# Mutating a minibinder against the arginine repressor of Mycobacterium tuberculosis

Arginine repressor target: MSRAKAAPVAGPEVAANRAGRQARIVAILSSAQVRSQNELAALLAAEGIEVTQATLSRDLEELGAVKLRGADGGTGIYVVPEDGSPVRGVSGGTDRMARLLGELLVSTDDSGNLAVLRTPPGAAHYLASAIDRAALPQVVGTIAGDDTILVVAREPTTGAQLAGMFENLR

Starting binder, 63 residues: SRRERRKRQLRALLARMARSPLATEHEKDDFFAHTAARHYLAGIITGAEVFEIGADFERLVAQ

Computed backbone of the complex, before any changes:
């Protein structure tokens, strides 16, 4: 019986790795309702990730995390913008979208009022969020799968015209 | 395996983003955080792999 090769083992402390820590924060905020930084720190600690309060606060700021509160002003929940948050019309959003189209757009197609965009596997949601945030008047909205984005054109813009616009921006 | 293919595709995508002359450094970091989180939640990469891939990404961005 051959011995199974041991998987790499993280030590009892998580390696100092900002990228990985921030990805784990996004994963937690996407999958749980978190109401305080102390709660987030506890969830991270349960996964073997120790952070100072200062580091965690800085991470949340860099990720653009905000608290969304109920109408009664009660305890809010932390959310990160790419998780379906309302489009804020950020200045320069069209420039950001164009840069991401250049990196992530694989191909375009159209049908009726839809532009159909292809991305590498796993990138569709991120690119669709960038399109939503650009707040283009000819776009009604987007739906993303894993590698496909449907972009709904606002009449009188056609799907073909919208697809052409995206092709020209990459 | 399919998991291993998806992991290779992710690493290639992240390397391309890290080296991008188009994206800003903040956009690269933000892209990593969301894309790696999605692959982790989908079970394509493990928690340990998030940190391994994160270290590689940071090295490439610093180049």

The binder met the target with three helices. Helix 1 and the following loop lay against target P120, P121, R99, E103 and L104. Helix 2 ran along the target helix bearing A19 through A27 and also reached target E82, R96, H125 and Y126. Helix 3 covered target G20 and R24.

All structures here were computed, so every effect on binding should be read as a prediction rather than a measurement. Residues belong to the binder unless marked as the target's, and the baseline is the best design at the time of each trial.

## Trial 1: L13->I

The L13->I variant was predicted to bind more weakly than the baseline and was discarded. In helix 1, L13 rested on target P120. Isoleucine kept that contact and added target L104, so the local contacts did not explain the loss. Its beta-branched shape may have suited the helix less well.

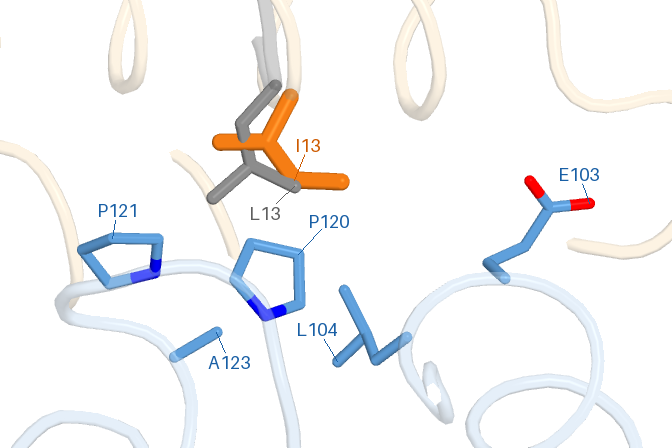
L13->I near target L104, P120 and A123, with the old side chain gray, the new one orange and target residues blue. Dashes in these pictures mark polar contacts in a single prediction; the discussion ignores those that don't recur across predictions.

## Trial 2: F51->M and G54->F

Here F51->M and G54->F were examined together. Predicted binding was probably diminished, and neither was kept. In helix 3, F51 had spread across target V14, G20, R21, R24 and I49, whereas methionine touched target A16, N17 and G20. F54 leaned on target A19, which glycine had only grazed. The two effects could not be separated.

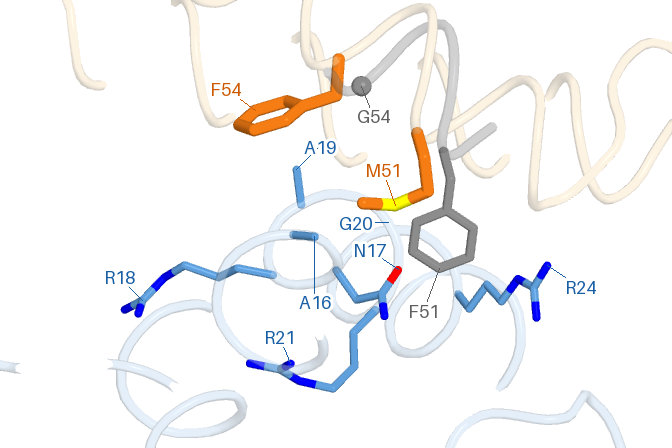
F51->M and G54->F beside target N17, A19, G20 and R24.

## Trial 3: D29->N

There was reason to expect that D29->N made binding neither stronger nor weaker, so the baseline stood. In helix 2, D29 formed a salt bridge with target R18. Asparagine hydrogen-bonded to the same arginine, suggesting that a neutral polar partner sufficed.

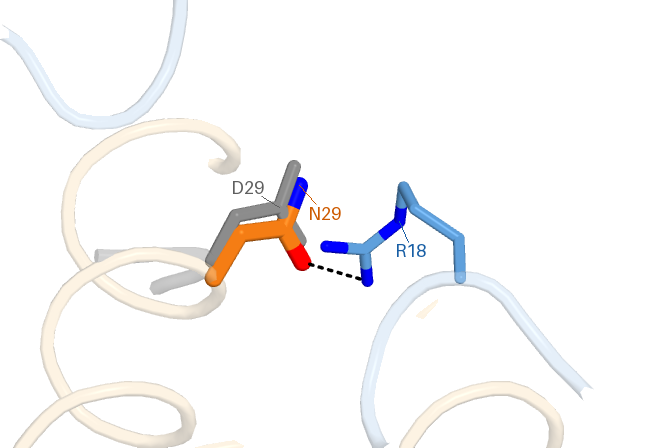
D29->N beside target R18.

## Trial 4: D29->N and D30->N

After D29->N and D30->N, computed binding improved, and the double mutant became the baseline. D30 had formed a salt bridge with target R96 but sat near the like charge of target E82. N30 gave up the bridge, kept a hydrogen bond to target Y126 and touched target D83, while N29 only brushed target R18.

Because D29->N alone had been neutral, the gain probably arose at position 30, where removing a negative charge may have relieved repulsion from the acidic target loop.

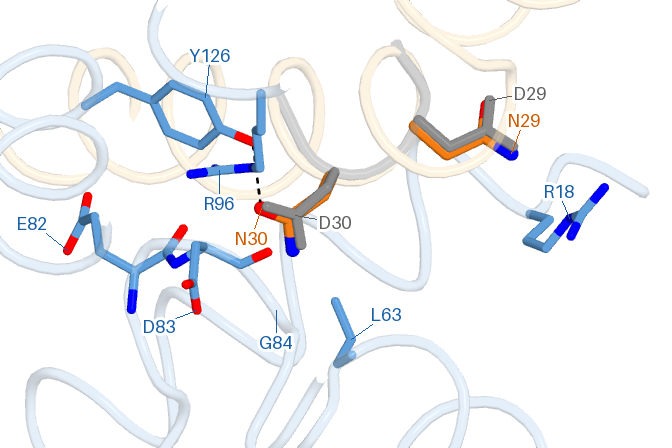
D29->N and D30->N among target R18, E82, D83, R96 and Y126.

## Trial 5: F31->W

Against the baseline, F31->W was predicted to give a poorer binder and was dropped. F31, in helix 2, lay against target L104 and Y126. Tryptophan held only the tyrosine, and neighboring N30 lost its contacts with target D83 and Y126. The larger ring may have crowded this patch.

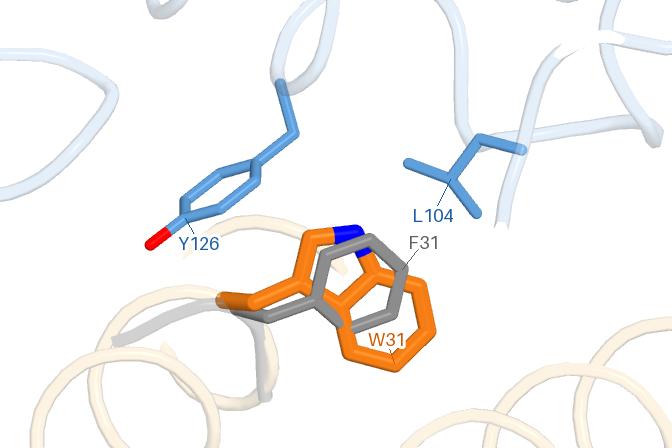
F31->W beside target L104 and Y126.

## Trial 6: Q9->F and G47->Q

The model suggested that Q9->F with G47->Q severely hindered recognition of the target, and both were rejected. In helix 1, F9 touched target P121 as glutamine had. In helix 3, G47 had skimmed target R24, while Q47 hydrogen-bonded to the backbone of target E47. These contacts neither explained so large a loss nor showed which mutation caused it.

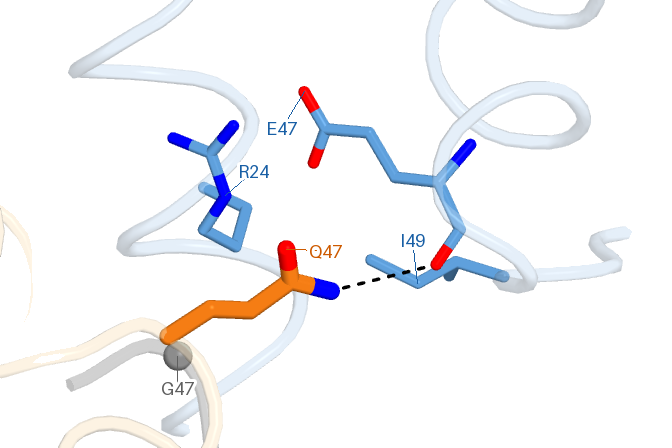
G47->Q near target R24, E47 and I49.

## Trial 7: N30->R

The N30->R variant had weaker predicted binding than the baseline, so asparagine stayed. Arginine reached target G84 and the backbone of target E62, abandoning target D83 and the hydrogen bond to target Y126. A positive charge might seem suited to an acidic loop, but this long side chain made no salt bridge there.

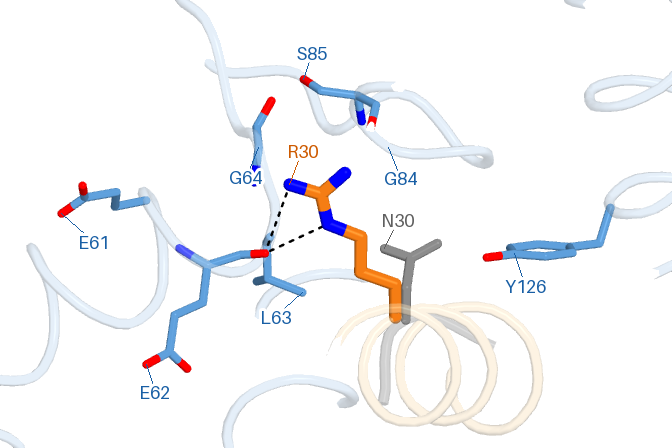
N30->R near target E62, G84 and Y126.

## Trial 8: F51->D

When F51->D was examined, modeled binding was essentially unaffected, and the baseline stood. Aspartate surrendered most of the ring's broad packing but retained the backbone hydrogen bond to target N17, touched target V14 and formed a salt bridge with target R24. The charge pair may have offset the lost packing.

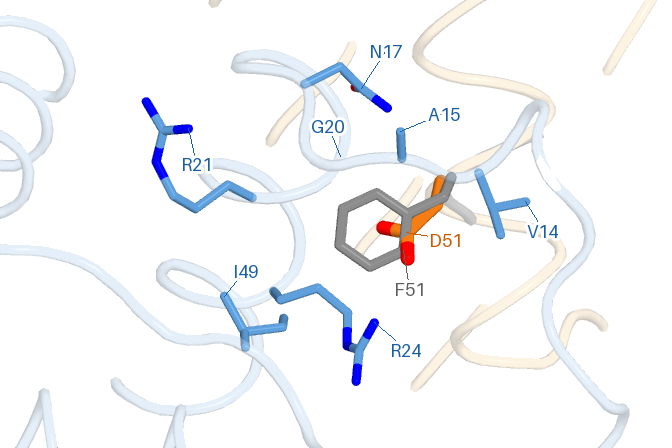
F51->D among target V14, N17, R24 and I49.

## Trial 9: S20->Y and A33->F

Together, S20->Y and A33->F were expected to make binding far weaker, and neither was kept. S20, in the loop, had hydrogen-bonded to target E103, and A33, in helix 2, had sat against target Q22. The mutant could not be placed reliably on the target. One or both aromatic rings may have been too large for the available space.

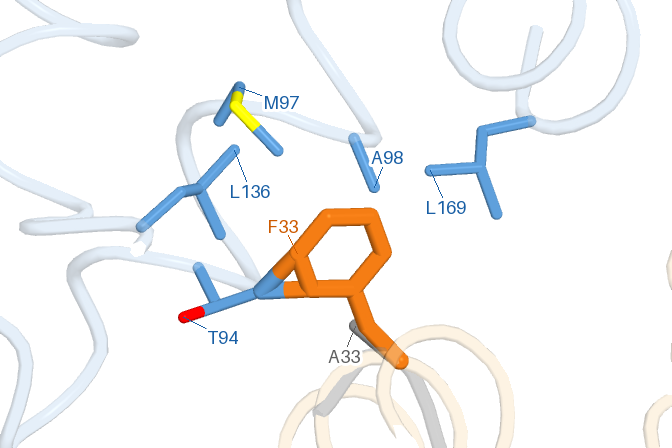
A33->F with the old binder overlaid on the new pose, showing target T94, M97, A98, L136 and L169.

## Trial 10: A33->H and A37->L

After A33->H and A37->L, predicted binding fell sharply, and the pair was discarded. The alanines had fitted against target Q22, V26 and A27, where two helices approached closely. Again the mutant's placement was uncertain. Larger side chains plausibly held the helices apart, although neither position was tested alone.

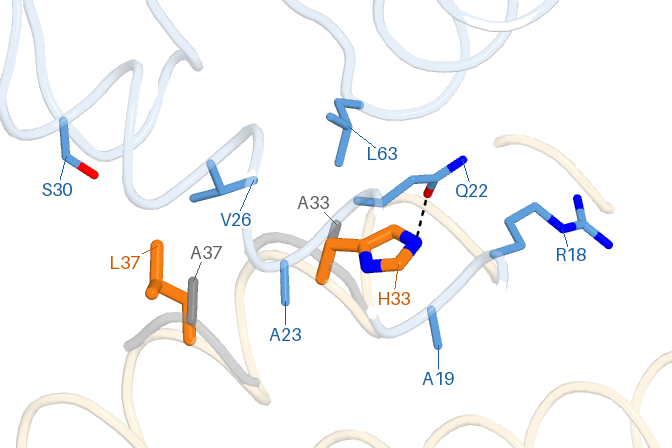
A33->H and A37->L with target Q22, A23 and V26.

## Trial 11: R6->W

R6->W was predicted to leave binding about unchanged and was not adopted. In helix 1, R6 formed a salt bridge with target D146, whereas tryptophan found no lasting partner. That bridge therefore appeared to contribute little.

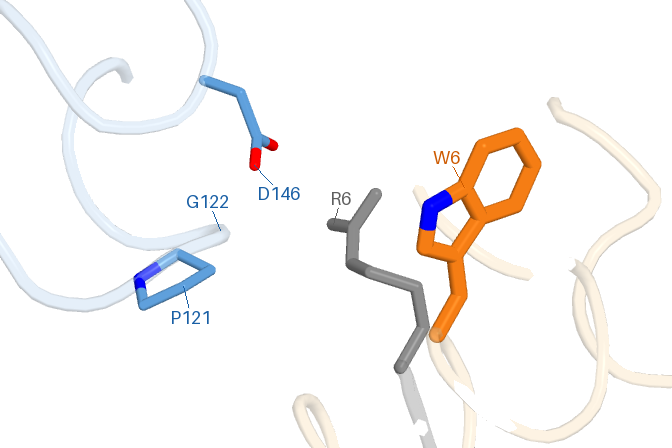
R6->W near target P121, G122 and D146.

## Trial 12: F31->M

The model suggested that F31->M did not appreciably affect recognition, and phenylalanine stayed. Methionine preserved the packing against target L104 and Y126 and the backbone hydrogen bond to the latter. Taken with the tryptophan result, this implied that hydrophobic fit mattered more here than aromaticity.

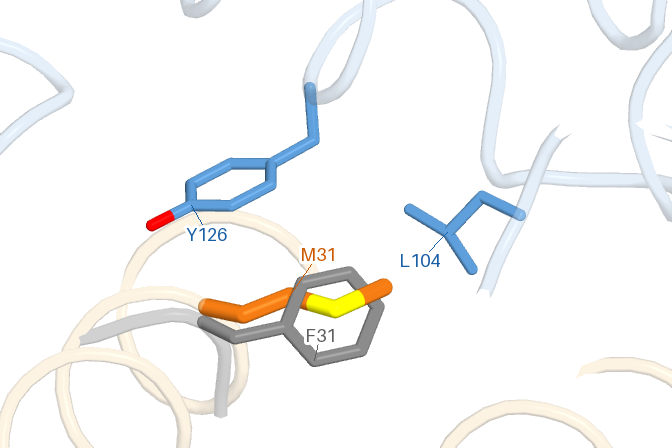
F31->M beside target L104 and Y126.

## Trial 13: R38->T

The R38->T variant was computed to bind more weakly than the baseline and was set aside. From helix 2, R38 lay against target H125 and hydrogen-bonded to it. Threonine made no persistent contact with the target, presumably because it was too short to span the gap.

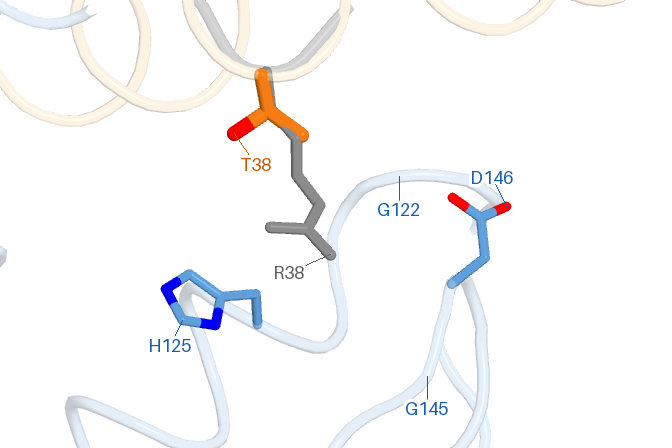
R38->T near target G122, H125 and D146.

## Trial 14: A23->V

Here A23->V was examined. It slightly enhanced predicted binding and entered the baseline. In the loop, A23 had scarcely reached target R99, while valine settled against target R99 and E103. Its extra methyl groups probably covered the aliphatic stems of these charged residues. M17, L22 and E27 lost contacts, which may have limited the gain.

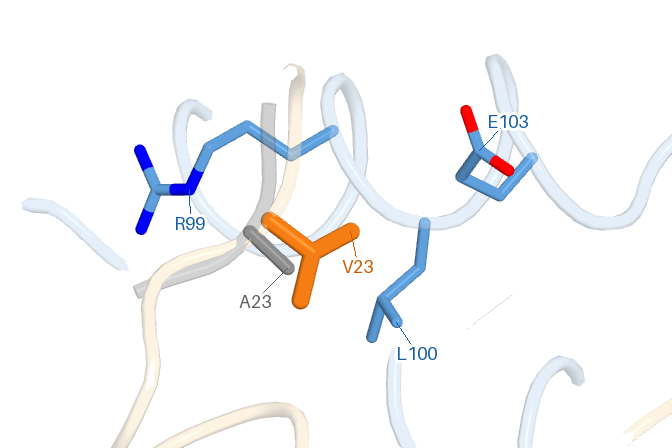
A23->V beside target R99, L100 and E103.

## Trial 15: N30->L

There was reason to expect that N30->L made binding slightly stronger, and it was carried forward. Leucine lost the hydrogen bond to target Y126, kept contact with target D83 and added hydrophobic contact with target L63. Nearby, V23 shifted from target R99 to target L100. Position 30 thus seemed to favor an uncharged side chain, with nonpolar packing able to replace the hydrogen bond.

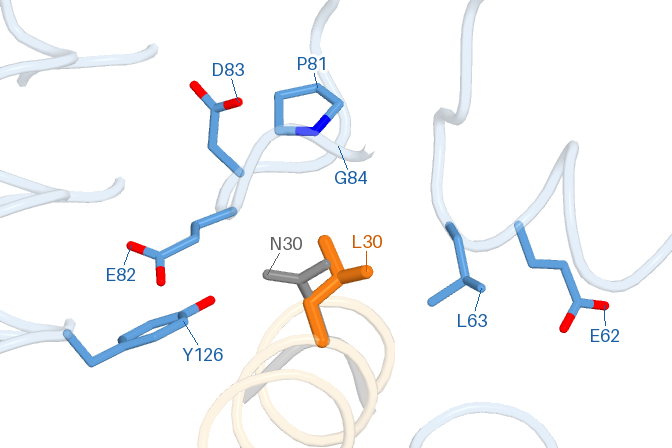
N30->L among target L63, E82, D83 and Y126.

## Trial 16: Y40->F

After Y40->F, modeled binding was about the same, and tyrosine was retained. Either ring extended from helix 2 to lie against target R24 and A27, so the hydroxyl group appeared dispensable.

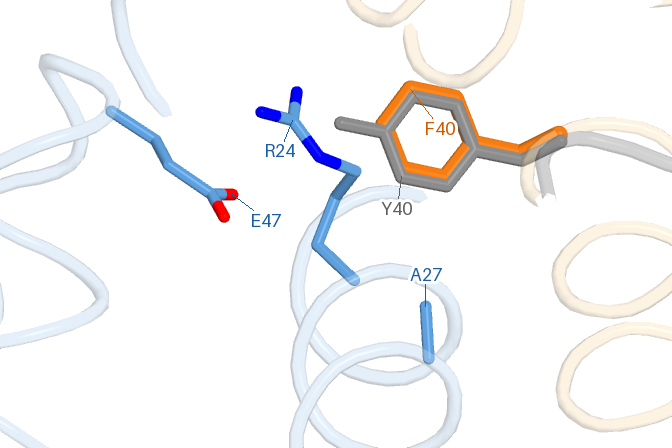
Y40->F near target R24, A27 and E47.

## Trial 17: L41->I

Against the baseline, L41->I was predicted to give an equivalent binder, and leucine stayed. Both isomers touched target A27 from helix 2, and no other contacts changed. Unlike position 13, this site seemed indifferent to branching.

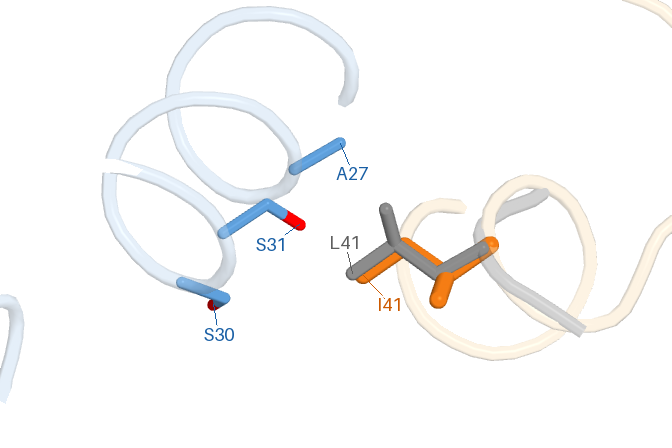
L41->I beside target A27, S30 and S31.

## Trial 18: F32->I

The model suggested that F32->I had little effect on recognition, and it was not kept. In helix 2, F32 covered target A19 and A23, while isoleucine reached only target A19. A smaller hydrophobic group apparently sufficed, although contacts also shifted elsewhere.

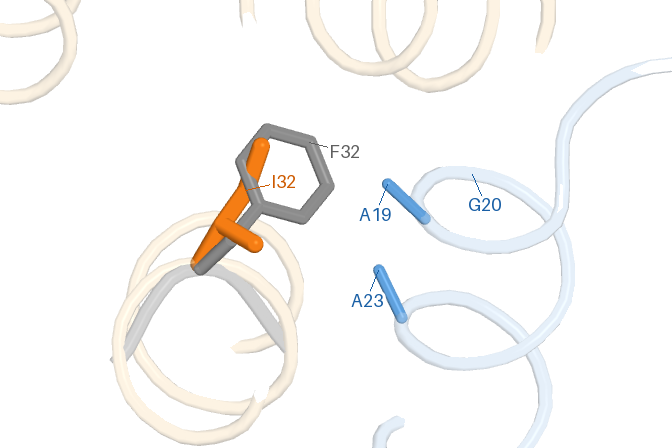
F32->I beside target A19, G20 and A23.

## The resulting design

The best design carried A23->V, D29->N and D30->L, the last reached by way of asparagine. It was predicted to bind far better than the starting design, and its interface was modeled with confidence.

Final binder: SRRERRKRQLRALLARMARSPLVTEHEKNLFFAHTAARHYLAGIITGAEVFEIGADFERLVAQ

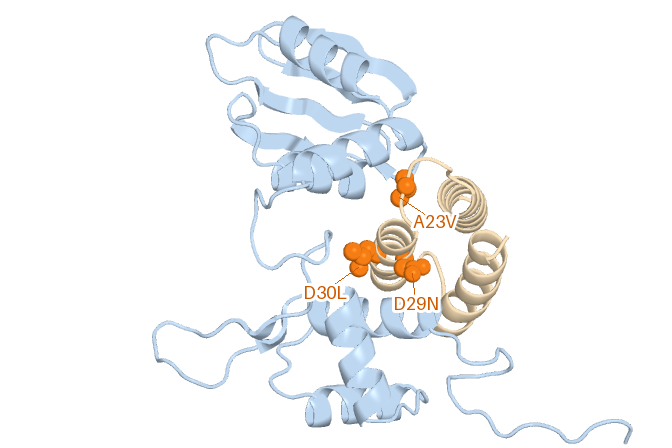
The final complex, with the target pale blue, the binder pale orange and side chains that differ from the start as orange spheres.

## What this target wants from a binder

The predictions favored an interface centered on helix 2. The clearest preference was at position 30, beside target L63, E82 and D83, where leucine did slightly better than asparagine and both charged residues fared worse. Position 31 suited phenylalanine or methionine against target Y126, and position 38 favored arginine, long enough to reach target H125. Outside this helix, leucine was preferred at position 13, and valine at position 23 helped slightly. H34, V50 and E58 also contacted the target but were never varied.

Other positions were more permissive. Predicted binding survived the loss of charge at position 6 or 29, conservative hydrophobic changes at 32, 40 or 41, and even aspartate at 51.

The predictions argued against isoleucine at 13, tryptophan at 31 and threonine at 38, and less certainly against F51->M with G54->F. The largest losses came from Q9->F with G47->Q, S20->Y with A33->F, and A33->H with A37->L. None of those mutations was isolated, but every pair enlarged a small residue facing the target, so the predictions favored keeping S20, A33, A37 and G47 small.